# Nanobody variants against a Symbiodiniaceae Aurora kinase

Target, Aurora kinase from Symbiodiniaceae (possibly a single domain): MDVGSTTVKEEQFVRLDVEQCYDEFLELIWRQGGSLGVPQILEEGDPRSGRGCARRVGLFIVERVVEAERGQFLEYTIEKPWPTSYNRARVSFQDVEGNTVITWTSNFTPFPCCGWLRFVVSWAFRQLLADLAEAAKEKTEPR

Starting nanobody, numbered sequentially: DVQLVESGGGLVQPGGSLRLSCAASESVFNGGLMAWYRQGPGEQRELVAVINGGGVPTYADSVKGRFTISRDNAKNMVYLLMSNLRPEDTAVYYCNRINYEPWGQGTQVTVSS

The two are predicted to dock like this:
Amino acid sequence: MDVGSTTVKEEQFVRLDVEQCYDEFLELIWRQGGSLGVPQILEEGDPRSGRGCARRVGLFIVERVVEAERGQFLEYTIEKPWPTSYNRARVSFQDVEGNTVITWTSNFTPFPCCGWLRFVVSWAFRQLLADLAEAAKEKTEPR
Amino acid sequence: DVQLVESGGGLVQPGGSLRLSCAASESVFNGGLMAWYRQGPGEQRELVAVINGGGVPTYADSVKGRFTISRDNAKNMVYLLMSNLRPEDTAVYYCNRINYEPWGQGTQVTVSS
């Protein structure tokens, strides 16, 4: 019985190549927060990959990029406080005929009172990936 | 247990409409990124439309404004409503999860006067 951990996985097709999609994700979604609110960048990290970047979202949550490879993936963790006993998230970029399938996966173990968290995370990923896909349309389909 | 079954194809006149259906097994569907492809005579299979788990669609330029992809997550079904059909839309249409290797048999759409 798997009661201690959960995985949220959301996928999005984006009409940009993997390097363009990565760059747009890093700037629009990671640094600017898309439509969900502007994070505070605490440490900028590597300008091309974002490795080492730390950002604060909302009042308390600090996220840190722990591994990254431009055009392929970005992995981050959430530093306390967060209502889980473990977390790790990965954003991966896979080439599909010159376009990108971006996959955002988060693995975490919510505290028992916080089982609803999987739905909040899923909703947030879906919204942010939709923001990215819309931004891609504006770059390729101006009218 | 069949993983992907496309249906709803047929012969239609130019300007006509068809609605394609795709039944996917839960293991293939699983809230993932679903798509319709087509393959015309002597051509490579091409992506027509994609829909994410939340119902957000993306279309190829050749079909934008004429085709509508939708999904019913409760029934593990994906649909493609094709309107204002043209002879160049003639193809075998396939549904699948993006990057999934096994394919269904597809459904033939023929647009001819």

All structures and binding outcomes here are computed; none has been measured.

## Trial 1: L33F+R97I

L33F+R97I is predicted to impair binding severely relative to the starting design, which remains the template (the best design so far). In the template, CDR1 Leu33 hydrogen-bonds through its backbone to target Glu11 and lies against Glu11, Gln12, Phe13 and Val101. CDR3 Arg97 forms a salt bridge with Glu11, though close to the like-charged target Lys9. The variant has no reliable pose, which could reflect crowding at 33, the missing charge at 97, or both.

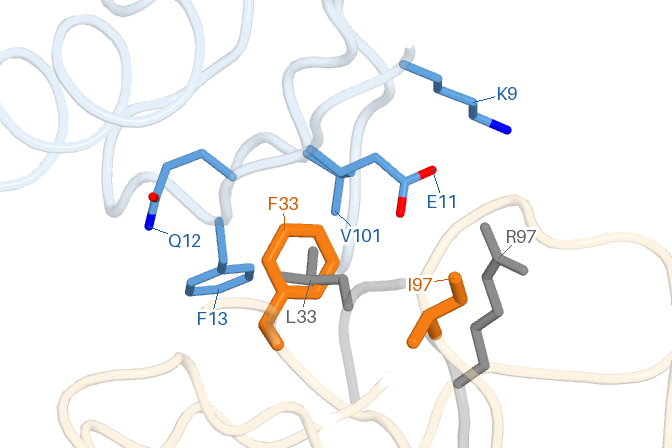
L33F+R97I beside target Lys9, Glu11, Gln12, Phe13 and Val101, with old side chains gray, new ones orange and target residues blue. These views use one predicted model apiece and draw its polar contacts as dashes; the discussion ignores those that don't recur across predictions.

## Trial 2: G53S+N99P

G53S+N99P leaves predicted binding about unchanged, and the template stays. CDR2 Gly53 only grazes target Arg126, whereas serine hydrogen-bonds to target Glu10. In CDR3, proline gives up the hydrogen bond from Asn99 to target Gln94. The gain and loss may cancel.

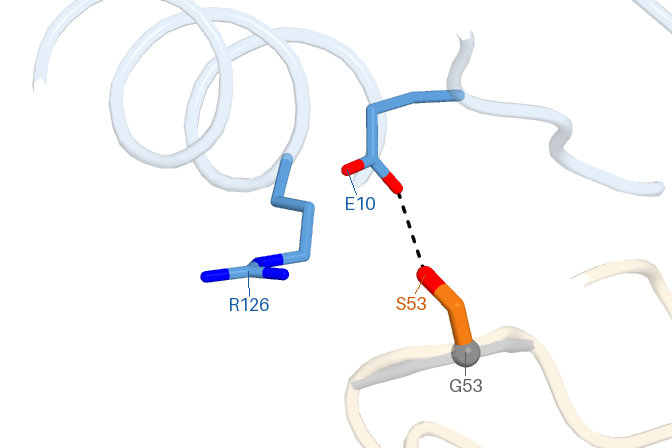
G53S with target Glu10 and Arg126.

## Trial 3: L33W+T58F

L33W+T58F comes out far behind in the prediction and is dropped. Aromatic rings replace both Leu33 and CDR2 Thr58, which rests on target Phe13 and Arg15. No dependable complex emerges. Tryptophan may be too large for the space leucine fills, although neither swap is tested alone.

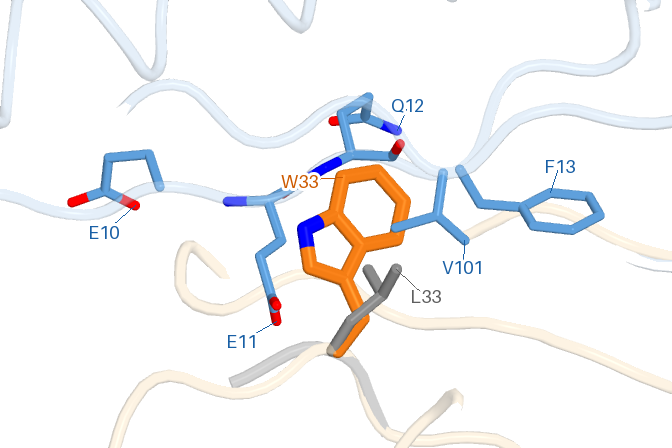
L33W laid onto the template's pose, with target Glu10, Glu11, Gln12, Phe13 and Val101.

## Trial 4: P57A+T58H

With P57A+T58H, predicted binding holds level and the template is kept. Alanine loses the faint contact between CDR2 Pro57 and target Lys137. His58 still meets target Phe13 but no longer Arg15. A ring can evidently fit at 58, and the lost contacts appear to matter little in this combination.

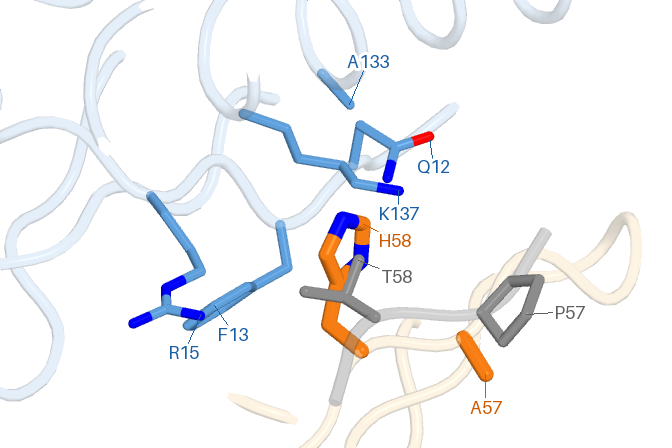
T58H+P57A with target Gln12, Phe13, Arg15, Ala133 and Lys137.

## Trial 5: V50G+G54Q+T58W

V50G+G54Q+T58W draws even in the prediction and is not adopted. Removing the CDR2 Val50 side chain nearly abolishes its contact with target Phe13, while Gln54 rests on target Arg126, which glycine only brushed. Trp58 keeps contact with Phe13 and Arg15 and also reaches the target's Asn99. The pose shifts, and binder Leu33 leaves target Val101. The larger side chains may compensate for these losses.

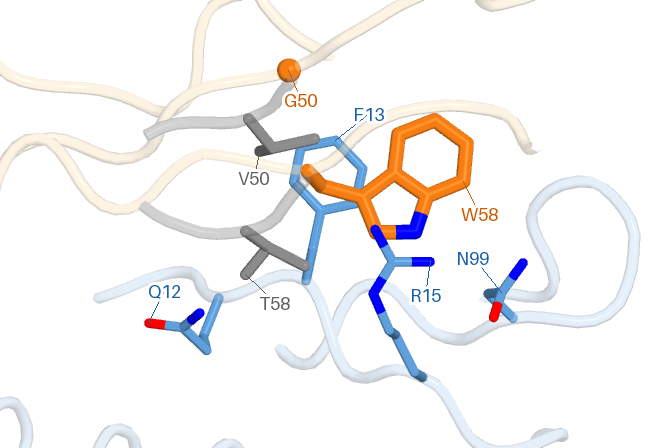
T58W+V50G with target Gln12, Phe13, Arg15 and Asn99.

## Trial 6: L33Y+G53A+Y59H

Expected to be a much weaker binder, L33Y+G53A+Y59H is discarded. Its placement on the target is uncertain. CDR2 Tyr59 bonds to target Arg15 through its backbone, which histidine could also do, and Ala53 adds only a methyl group. Another ring in place of Leu33 is therefore the likeliest suspect.

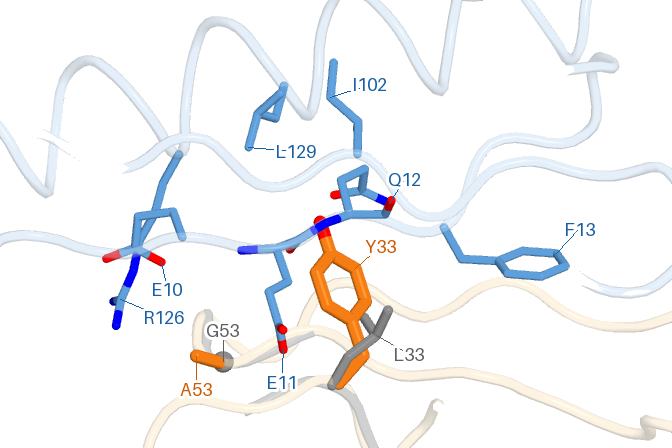
L33Y+G53A laid onto the template's pose, with target Glu10, Glu11, Gln12, Phe13, Ile102, Arg126 and Leu129.

## Trial 7: L33G+N99Y

L33G+N99Y falls far behind the template in the prediction and is set aside, with no well-defined pose. Glycine removes the side chain that covers target Glu11 to Phe13 and Val101, and tyrosine replaces the amide bonded to target Gln94. Losing that bond is tolerated in trial 2, which points to an unfilled space at 33 or to the bulk of Tyr99.

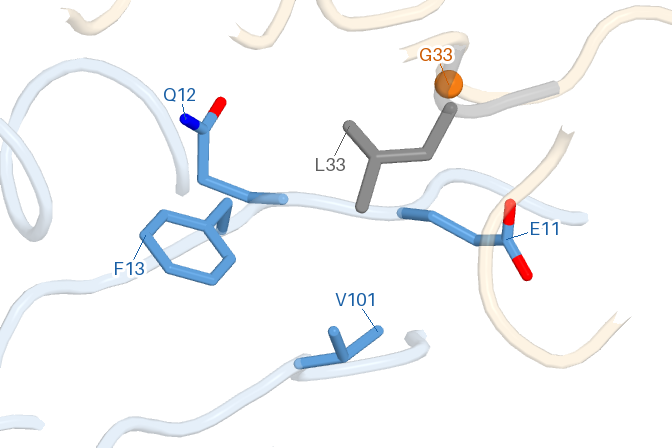
L33G laid onto the template's pose, with target Glu11, Gln12, Phe13 and Val101.

## Trial 8: G54V+I98Q

G54V+I98Q is predicted to impair binding greatly, so the template stands. Binder Gly54 and CDR3 Ile98 make only glancing contacts, with target Arg126 and Val101 respectively, yet the variant finds no convincing pose. Those contacts do not explain the loss. Valine might strain the CDR2 loop, or glutamine might suit its nonpolar neighbor poorly.

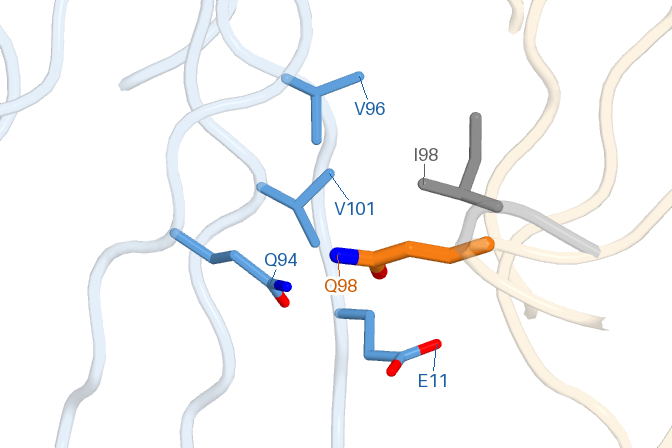
I98Q laid onto the template's pose, with target Glu11, Gln94, Val96 and Val101.

## Trial 9: V50H+P57Y+I98V

The prediction puts V50H+P57Y+I98V far behind, and it is not kept. No trustworthy pose is obtained. Binder Pro57 and Ile98 contact the target only lightly, whereas Val50 sits against target Phe13. A polar ring may fit badly there, but the three swaps cannot be separated.

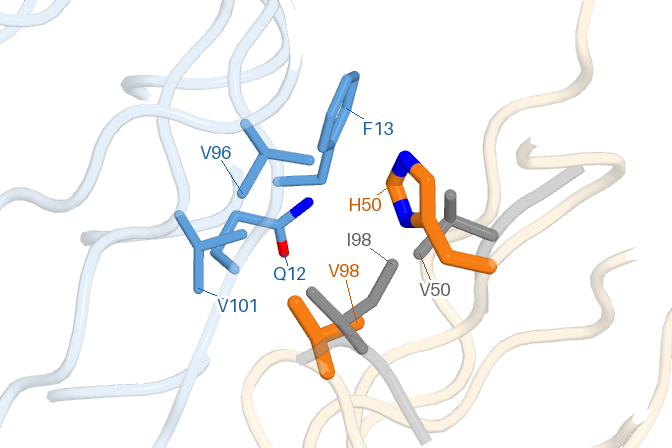
V50H+I98V with target Gln12, Phe13, Val96 and Val101.

## Trial 10: V50Y+G53S

V50Y+G53S is expected to be a far weaker binder, and the template is unchanged. The complex is too uncertain to assign contacts. Since Ser53 is accommodated in trial 2, suspicion falls on Tyr50, which may crowd target Phe13 where valine fits.

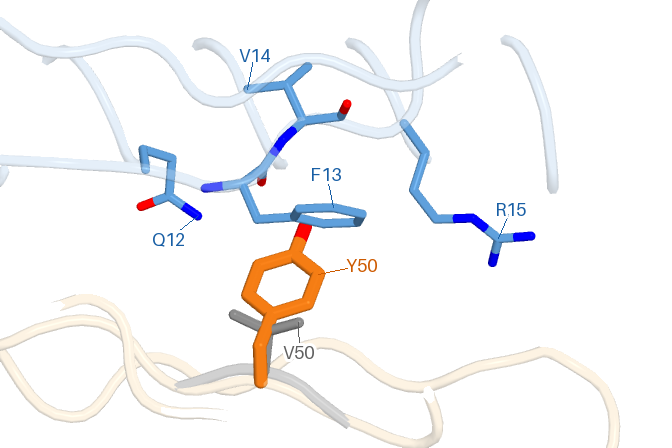
V50Y laid onto the template's pose, with target Gln12, Phe13, Val14 and Arg15.

## Trial 11: V50A+N52S+G54T

Predicted binding is greatly impaired by V50A+N52S+G54T, which is dropped. The swaps trim the side chain facing target Phe13, shorten CDR2 Asn52, which hydrogen-bonds to target Gln12, and add a branched residue at 54. No clear pose results. Gly50 and Gln54 are tolerated in trial 5, so size alone at those positions is an inadequate explanation.

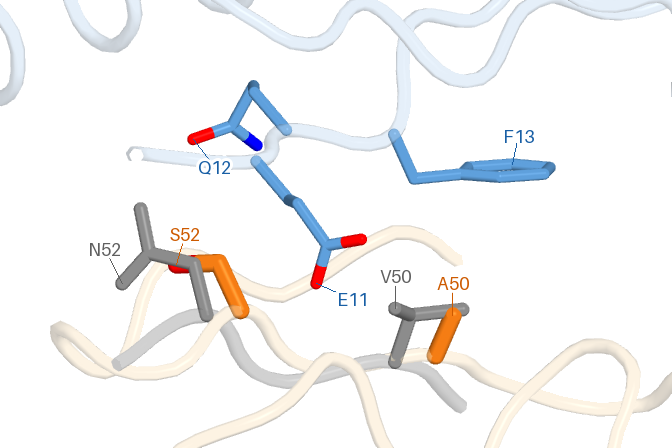
N52S+V50A with target Glu11, Gln12 and Phe13.

## Trial 12: N52S+G53S

N52S+G53S comes out ahead in the prediction and becomes the template. Ser52 loses asparagine's hydrogen bond to target Gln12 and only skims Glu11 and Gln12, while Ser53 again bonds to target Glu10. Unlike trial 2, this variant retains binder Asn99. The gain may come from adding the Glu10 bond without that sacrifice, or from the smaller residue at 52.

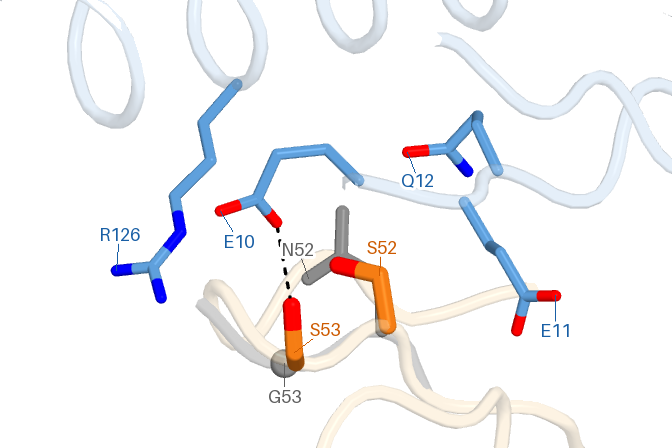
N52S+G53S with target Glu10, Glu11, Gln12 and Arg126.

## Trial 13: L33Q+S53F+T58G

Against the new template, L33Q+S53F+T58G is expected to be a much weaker binder and is discarded. Position 33 turns polar, Phe53 lacks the hydroxyl that bonds to target Glu10, and Gly58 has no side chain to offer target Phe13 and Arg15. Any of these could account for the unresolved pose.

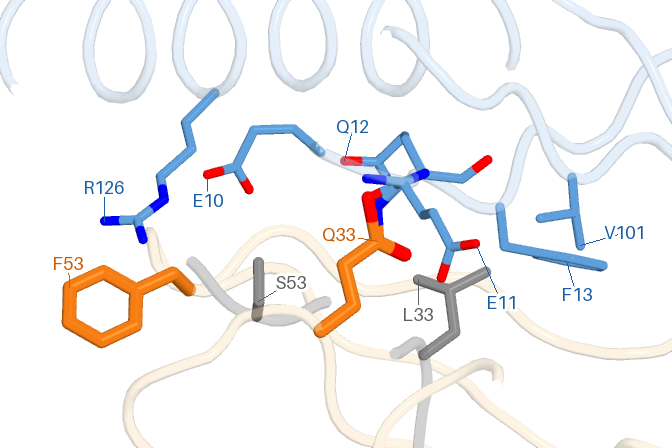
L33Q+S53F with target Glu10, Glu11, Gln12, Phe13, Val101 and Arg126.

## Trial 14: L33G+G54L

L33G+G54L lands far behind in the prediction and is not carried forward. Glycine again strips away the Leu33 packing, while leucine adds nonpolar bulk near target Arg126. As in trial 7, the binder cannot be placed reliably, consistent with a need for a side chain at 33.

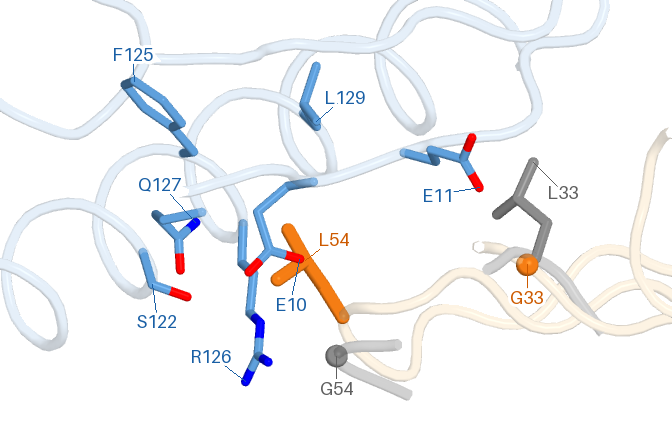
L33G+G54L laid onto the template's pose, with target Glu10, Glu11, Ser122, Phe125, Arg126, Gln127 and Leu129.

## Trial 15: G31A+L33P+S53V

G31A+L33P+S53V is predicted to impair binding sharply, leaving the template in place. No credible pose is found. CDR1 Gly31 has only a slight contact with target Glu11. Proline at 33 lacks a backbone NH and may disturb the backbone bond to Glu11, and Val53 cannot reproduce serine's bond to target Glu10.

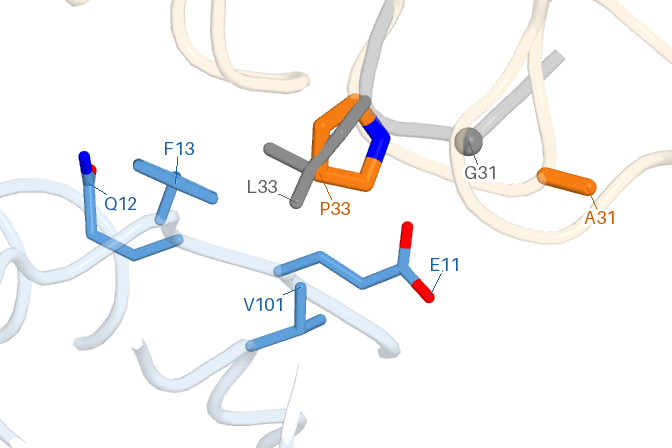
L33P+G31A laid onto the template's pose, with target Glu11, Gln12, Phe13 and Val101.

## Trial 16: L33R+V50H+P57E

A far weaker binder is expected from L33R+V50H+P57E, and it is set aside. Glu57 might pair with target Lys137 and Arg33 with target Glu11, but the pose is too doubtful to support either pairing. Replacing the nonpolar Leu33 and Val50 beside target Phe13 with larger polar residues plausibly costs more.

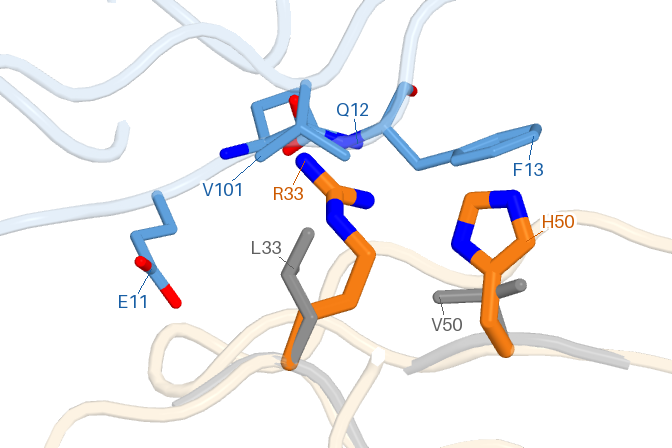
L33R+V50H laid onto the template's pose, with target Glu11, Gln12, Phe13 and Val101.

## Trial 17: L33V+V56I+T58D

L33V+V56I+T58D is predicted to improve binding greatly and becomes the template. Val33 keeps the backbone bond to target Glu11 and the packing on Glu11, Gln12 and Val101, but releases Phe13. CDR2 Ile56 meets target Ala130, whereas valine met Gln12. Asp58 preserves threonine's contacts and adds a salt bridge to target Arg15.

Elsewhere, binder Ser52 now rests against Gln12 and hydrogen-bonds to both Gln12 and the Phe13 backbone. Framework Leu47 loses contact with Phe13, and framework Asp61 loses its salt bridge with Arg15. A smaller residue at 33 may let CDR2 settle closer while Asp58 takes over the charge pairing, but no single swap can be credited.

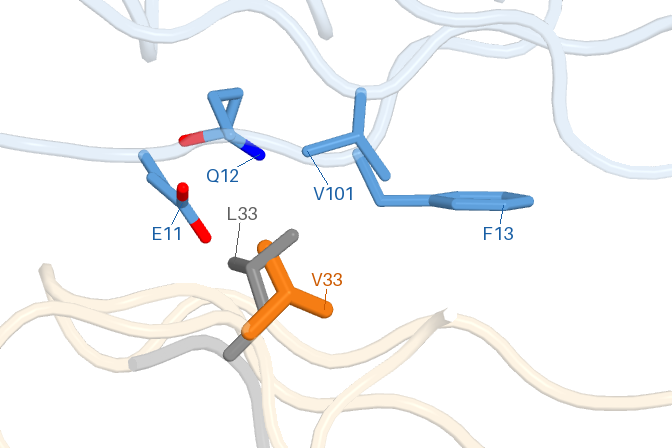
L33V with target Glu11, Gln12, Phe13 and Val101.

## The final design

The best design overall carries L33V+N52S+G53S+V56I+T58D. It comes out far ahead of the start in the prediction, with a confidently modelled interface.

Final sequence: DVQLVESGGGLVQPGGSLRLSCAASESVFNGGVMAWYRQGPGEQRELVAVISSGGIPDYADSVKGRFTISRDNAKNMVYLLMSNLRPEDTAVYYCNRINYEPWGQGTQVTVSS

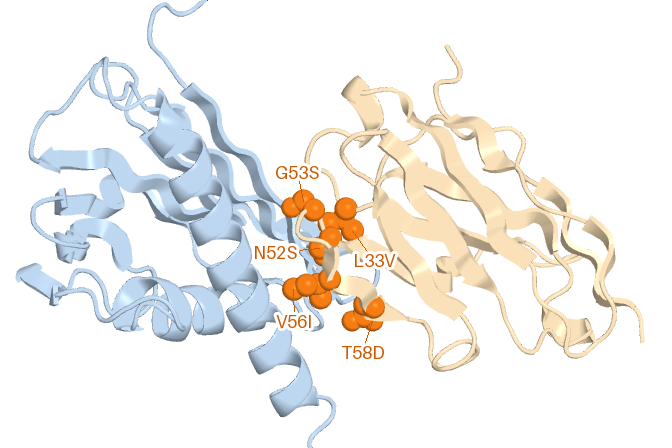
The whole final complex, with the target pale blue, the binder pale orange and side chains that differ from the start as orange spheres.

## What the target wants from a binder

The predictions favor a binder that follows the target strand from Glu10 to Phe13 and the adjoining loop residue Arg15, mainly through CDR2. Small hydroxyl side chains suit binder positions 52 and 53. Ser52 bonds to Gln12 and the Phe13 backbone, and Ser53 bonds to Glu10 and the Glu11 backbone. Position 58 accommodates histidine or tryptophan, but the best design places an acid there to pair with Arg15, which the backbone of binder Tyr59 also engages.

Aliphatic side chains supply much of the modelled packing. Binder Val33 covers target Glu11, Gln12 and Val101, Val50 meets Phe13, Ile56 reaches Ala130 on a helix, and Ile98 lies against Val96 and Val101.

Position 33 appears especially selective: leucine and valine are accommodated, while every variant with an aromatic residue, glycine, proline, glutamine or arginine there falls far behind in the prediction. The predictions also disfavor variants with rings or alanine at 50, valine, threonine or leucine at 54, or a replacement for Ile98. Each of these swaps is accompanied by others, so the preferences are inferred from combinations.